A minibinder against a phage DUF559 domain-containing protein

The starting design is an 82-residue minibinder that lays its second and fourth helices against a DUF559 domain-containing protein from an uncultured Caudovirales phage. All structures and effects on binding described here come from computational prediction, not from experiment.

Target sequence: MKHDYSAAVRLACRALQIPEPTAEYVFALPRKFRADFCWIPQQIILEIEGGTWIQGRHSRGESDHEKYNLAASLGYRVFRTTPQKVGNLALYHLIKGLL

Starting binder sequence: QEDFDEVLGGLSEEHREAVREVLRALRDIIGETGGPNDDEELEKAILKEVRKPHKKARNSPIDKFYSELFKAAVKFLIKIQQ

From binder helix 2, L26 and I29 rest on L11 in a target helix, and E32 forms salt bridges with the target's R10 and R14. From binder helix 4, Y66, F70, V74 and L77 cover a mostly nonpolar target surface comprising A7, A8, L11, A12, A15, G87 and L89. Each mutant is made from, and compared with, the best design so far, called the template.

The first mutant is A25M/F70W. Binder A25 only grazes the target's L11, while F70 lies across target L11, A12, A15, G87 and L89. This form is predicted to perform worse than the template, and it cannot be placed reliably on the target. Both side chains grow, so crowding is plausible, though neither can be singled out.

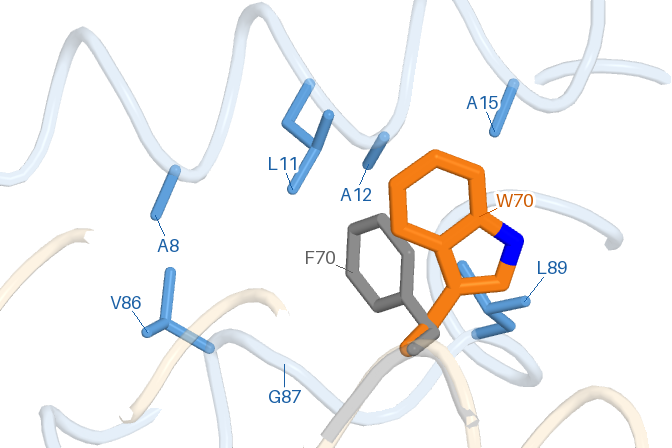
F70W, overlaid on the template's pose near target L11, A12, A15 and L89, with the old side chain gray, the new one orange and target residues blue. Only one of the repeated predictions is pictured each time, with dashes for its possible hydrogen bonds; the discussion ignores those that don't recur across predictions.

V22I/E32I alters two positions in helix 2, where V22 has no lasting target contact and E32 pairs with target R10 and R14. The mutant is expected to lose affinity, and its position on the target is uncertain. Isoleucine cannot form salt bridges, a likely cost, although V22I may also contribute.

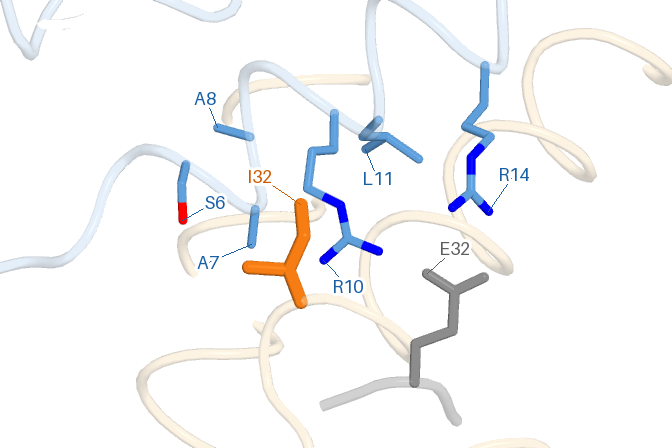
E32I, overlaid on the template's pose beside target R10 and R14.

In D28Y/V74A, the binder gives up an aspartate that brushes target R14 and a valine that sits against target A8 and G87. The predicted result is poorer binding, with no dependable arrangement of the complex. Alanine may leave a gap over those small target residues, and tyrosine removes a negative charge near the arginine.

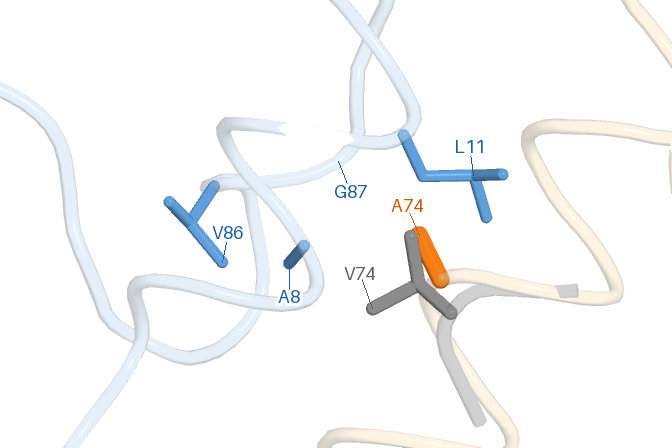
V74A with target A8, L11 and G87.

E21R/D28E changes two helix 2 residues at the fringe of the contact, E21 near target A15 and D28 near target R14. The mutant is modelled as a better binder than the template. R21 now leans on A15, and E28 forms a salt bridge with R14. Longer side chains seem to span gaps that the originals could not, though their shares of the gain are not separated. This mutant becomes the template.

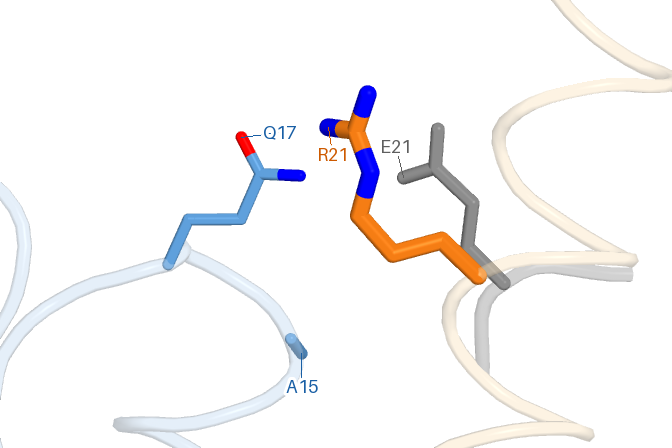
E21R beside target A15 and Q17.

I29V/Y66E involves both helices. Binder I29 nestles among target A7, R10, L11 and R14, while Y66 now hydrogen-bonds to the backbone of target A15 and rests on target L89. Were these mutations adopted, the target would be held more weakly, according to the prediction. No trustworthy pose emerges. Valine may underfill the space at 29, and glutamate may fail to replace the tyrosine's contacts.

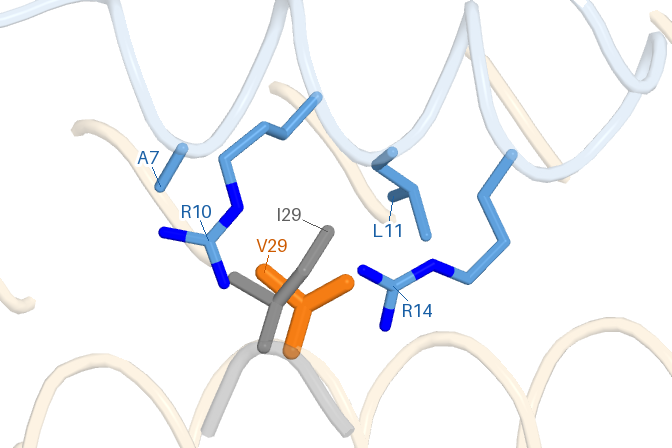
I29V among target A7, R10, L11 and R14.

L26D/F70A replaces two binder residues that both lie against target L11, with F70 also covering the surrounding patch. The predicted grip on the target loosens greatly, and the binder finds no well-defined seat. Removing a ring and placing a charge beside leucine would each be expected to spoil nonpolar packing.

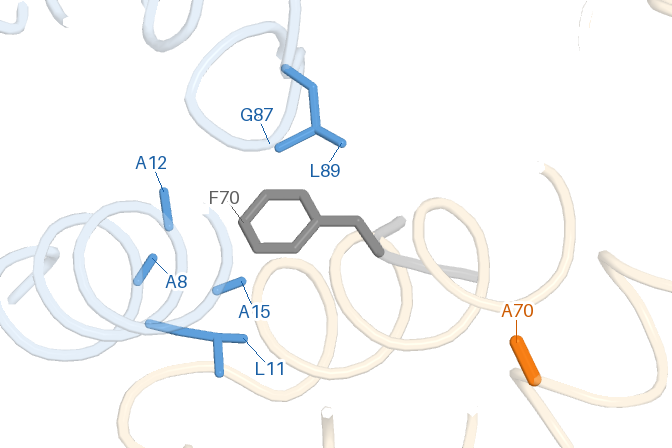
F70A, overlaid on the template's pose near target L11, A12, A15 and L89.

K71R/L77M lies in helix 4, where K71 skims target G87 and L77 contacts target A7 and L11. This form is predicted to perform worse than the template, with an uncertain placement. Both mutations are conservative, and the contacts offer no clear explanation. Flexible methionine may simply fit less well than branched leucine.

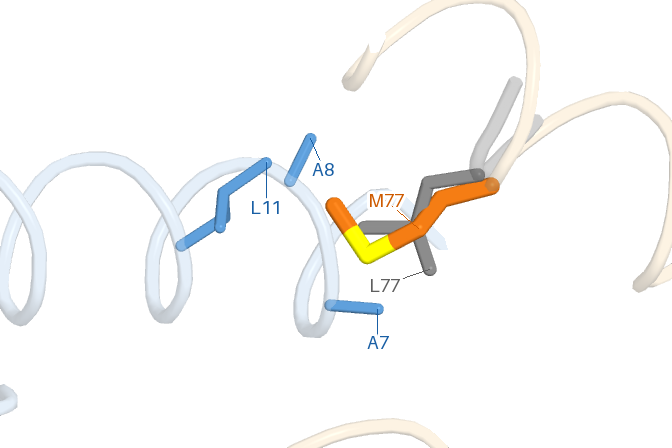
L77M with target A7, A8 and L11.

F70E changes only the binder's ring over target L11, A12, A15, G87 and L89. The mutant is expected to lose much of its affinity, and no convincing complex forms. Here the loss belongs to a single position. A carboxylate on this patch would probably shed water without finding a charged partner, while covering less surface than phenylalanine.

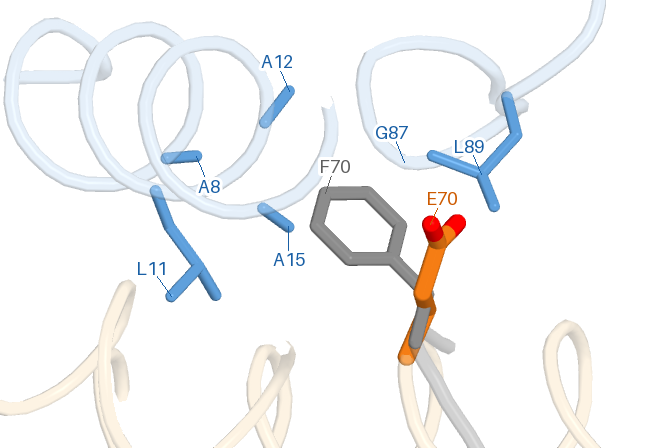
F70E, overlaid on the template's pose near target L11, A12, A15 and L89.

I29Y/K71S exchanges the isoleucine among target A7, R10, L11 and R14, along with the lysine at the edge of target G87. The computed outcome is far poorer binding, without a settled pose. Tyrosine may be too large for the space at 29, although the effect of the serine is not isolated.

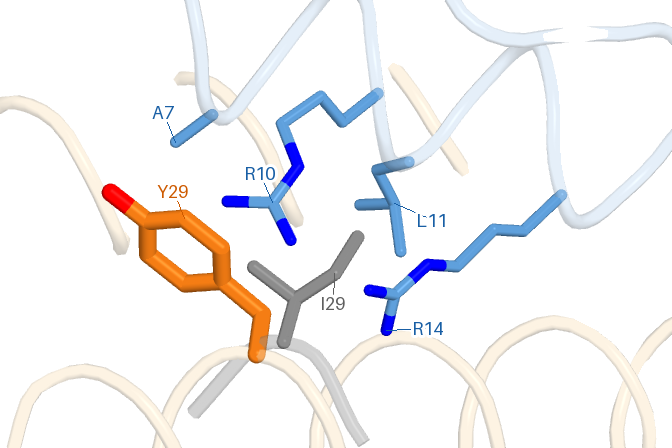
I29Y among target A7, R10, L11 and R14.

I29L/E32Q changes the same isoleucine and the neighboring glutamate, both of which contact target R10 and R14. The mutant is modelled as a much worse binder than the template, and where it would sit is unclear. Size hardly changes, which points to the altered branching at 29, the lost charge at 32, or both.

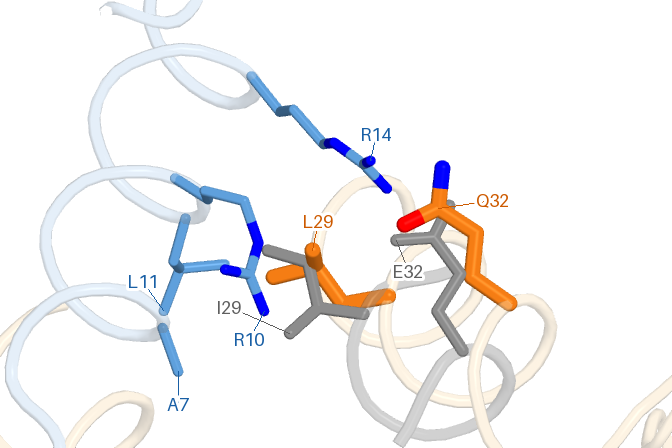
I29L/E32Q facing target A7, R10, L11 and R14.

L26I swaps isomers at a helix 2 position that rests on target L11. With this mutation, the target is predicted to be held about equally tightly. I26 keeps the contact with L11, suggesting that either nonpolar shape serves here. The template retains leucine.

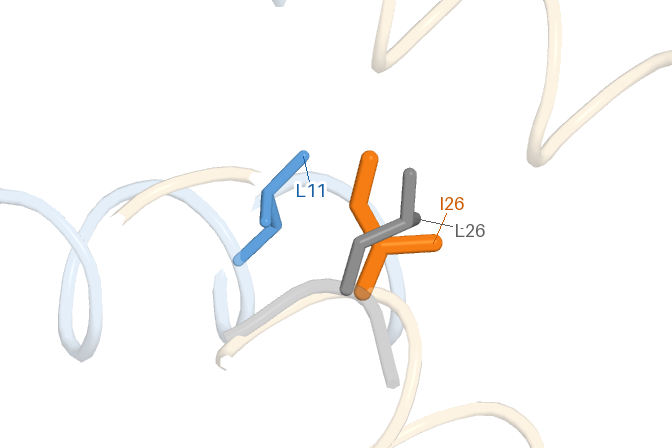
L26I beside target L11.

A18F places a ring at a helix 2 position where alanine makes no consistent contact with the target. The predicted grip tightens greatly. F18 settles on target A15, probably burying nonpolar surface that alanine could not reach. Other binder residues adjust: R21 hydrogen-bonds to the backbone of A15 and lies along target Q17, F70 reaches target Y92, and Y66 loses its hydrogen bond to A15 and its packing against target L89. The mutation joins the template.

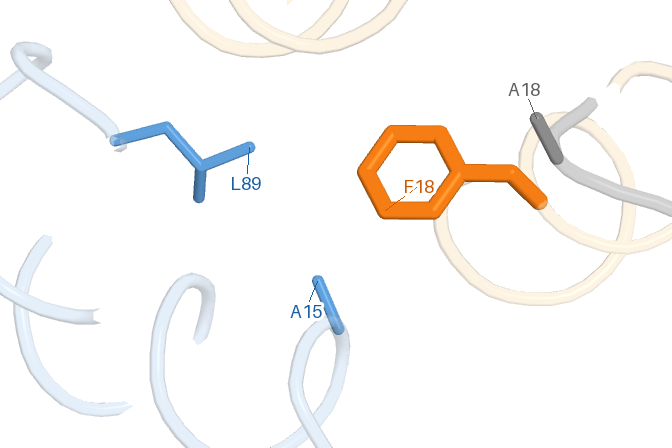
A18F with target A15 and L89.

S67N lengthens a helix 4 residue that only just reaches target L89. This form is predicted to perform on a par with the template. N67 gains a hydrogen bond to the backbone of L89, but such a bond may do little more than replace one to water. Serine stays.

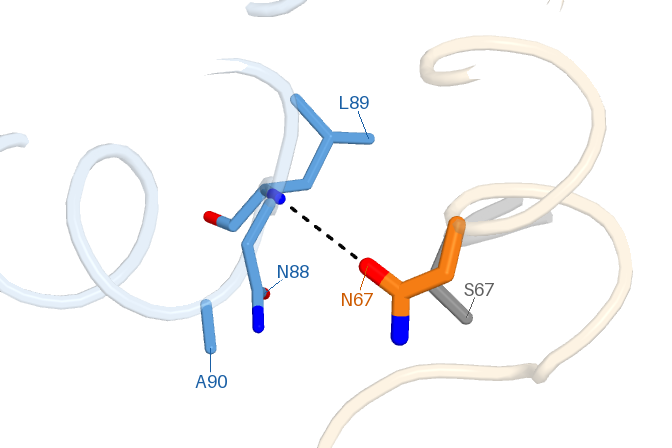
S67N near target N88, L89 and A90.

Y66E/K71V changes two helix 4 residues that, in this template, lightly touch target L89 and G87 respectively. The mutant is expected to gain affinity. E66 and V71 remain just as marginal, and binder F70 loses its contact with target Y92, so the contacts do not explain the gain. The earlier loss with Y66E may have come from I29V, or from removing a tyrosine that was then more engaged. Both mutations are carried forward.

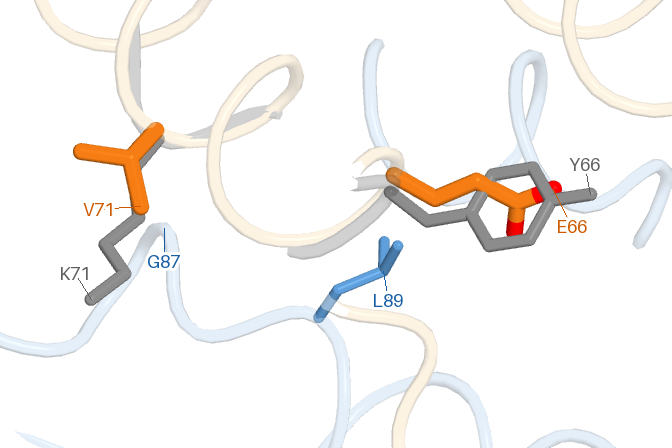
Y66E/K71V near target G87 and L89.

E28K/I62L reverses the binder charge paired with target R14 and alters a loop isoleucine that rests on target A90. The prediction is far poorer binding, with no reliable placement. Lysine probably repels the arginine, but the reshaped loop residue could matter as well.

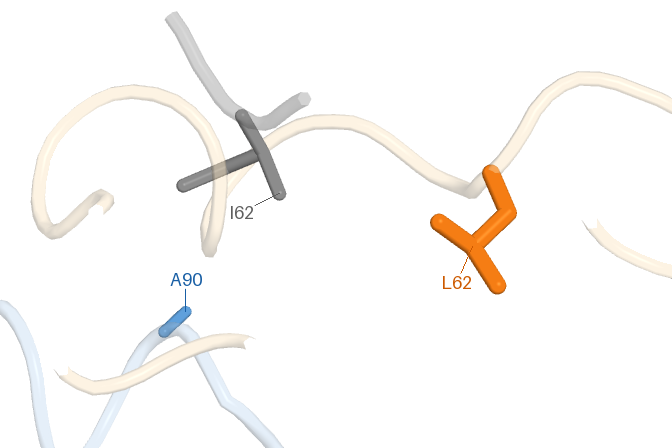
I62L, overlaid on the template's pose beside target A90.

I29S/L77R puts polar side chains at two binder positions that both contact target A7 and L11, with I29 also touching target R10 and R14. The mutant is modelled as a much worse binder than the template. S29 merely brushes A7, L11 and R14, while R77 keeps L11 but loses A7. The likely cost is thinner nonpolar packing, perhaps compounded by a positive charge near the target's arginines.

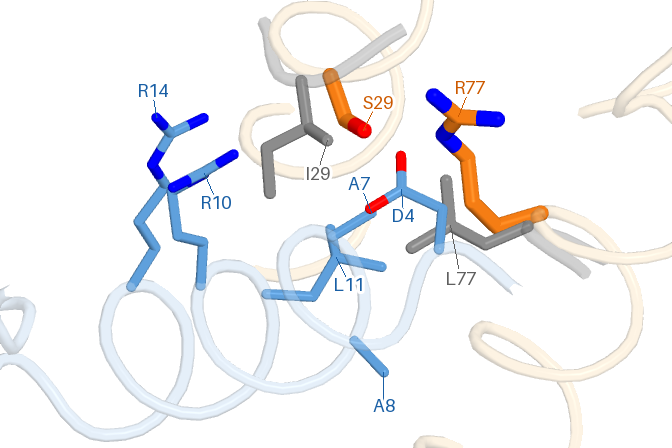
I29S/L77R facing target A7, R10, L11 and R14.

R21Q shortens the binder residue that hydrogen-bonds to the backbone of target A15 and lies along target Q17. With this mutation, the target is predicted to be held more weakly. Q21 still lies against Q17 and hydrogen-bonds to it, but the bond to A15 is gone. Arginine's reach and charge appear to suit the backbone at this end of the target helix, so R21 stays.

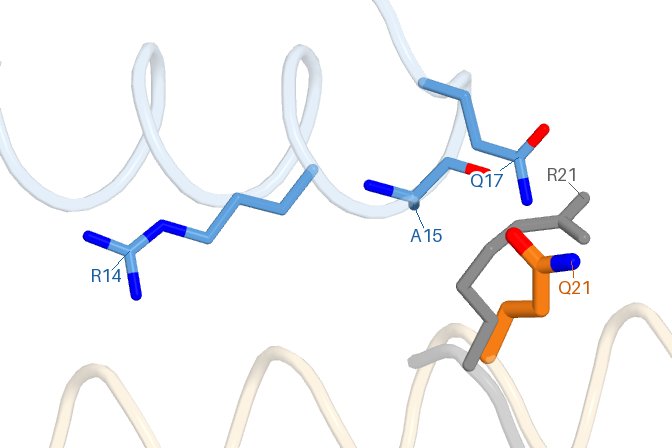
R21Q near target R14, A15 and Q17.

E28D shortens the binder glutamate that forms a salt bridge with target R14. The predicted grip neither tightens nor loosens appreciably. D28 makes only glancing contact with R14, so the bridge itself seems dispensable, at least while a negative charge remains nearby. This also suggests that E21R supplied most of the gain in E21R/D28E, although the background has since changed. The template keeps E28.

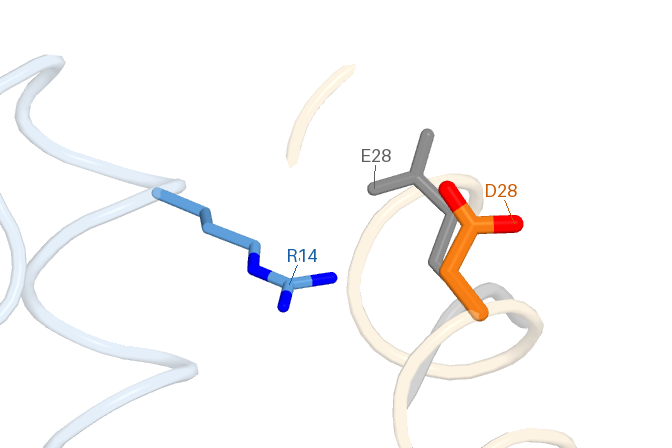
E28D beside target R14.

The best design overall is A18F/E21R/D28E/Y66E/K71V. It is predicted to bind far better than the starting design, with a confidently modelled interface in which binder F18 touches both A15 and L89 of the target.

Final binder sequence: QEDFDEVLGGLSEEHREFVRRVLRALREIIGETGGPNDDEELEKAILKEVRKPHKKARNSPIDKFESELFVAAVKFLIKIQQ

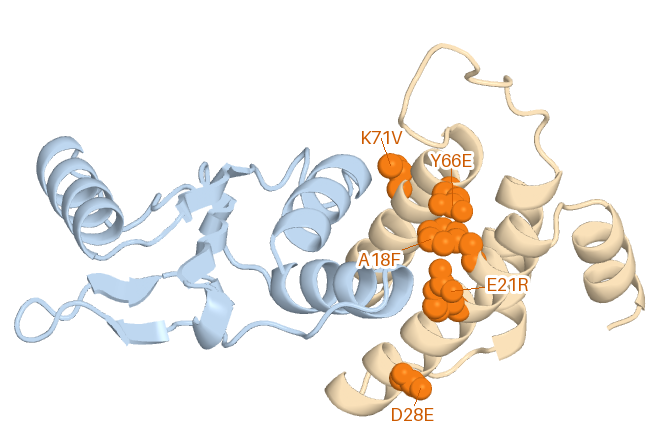
The whole final complex, with the target pale blue, the binder pale orange and the side chains that differ from the start shown as orange spheres.

For this target, the predictions favor close nonpolar coverage of the surface around its L11 and A15. Binder F70 lies at the center, and a second phenylalanine at 18 extends the coverage. Position 26 accepts leucine or isoleucine. Binder I29, V74 and L77, with I62 in the loop, are best retained, though the evidence comes only from double mutants. Every mutant altering I29 is predicted to bind worse, whether the replacement is smaller, larger or an isomer.

At the rim, the predictions favor arginine at binder position 21, reaching the backbone of target A15, and acidic residues facing target R10 and R14: glutamate at 32, and glutamate or aspartate at 28. E66 and V71 are favored as a pair in the presence of F18, for reasons that remain unclear. They disfavor charge on the nonpolar patch, most clearly at 70, and probably also loss or reversal of the binder's negative charges beside the target arginines. An extra hydrogen bond at the edge, as at 67, need not bring any predicted gain.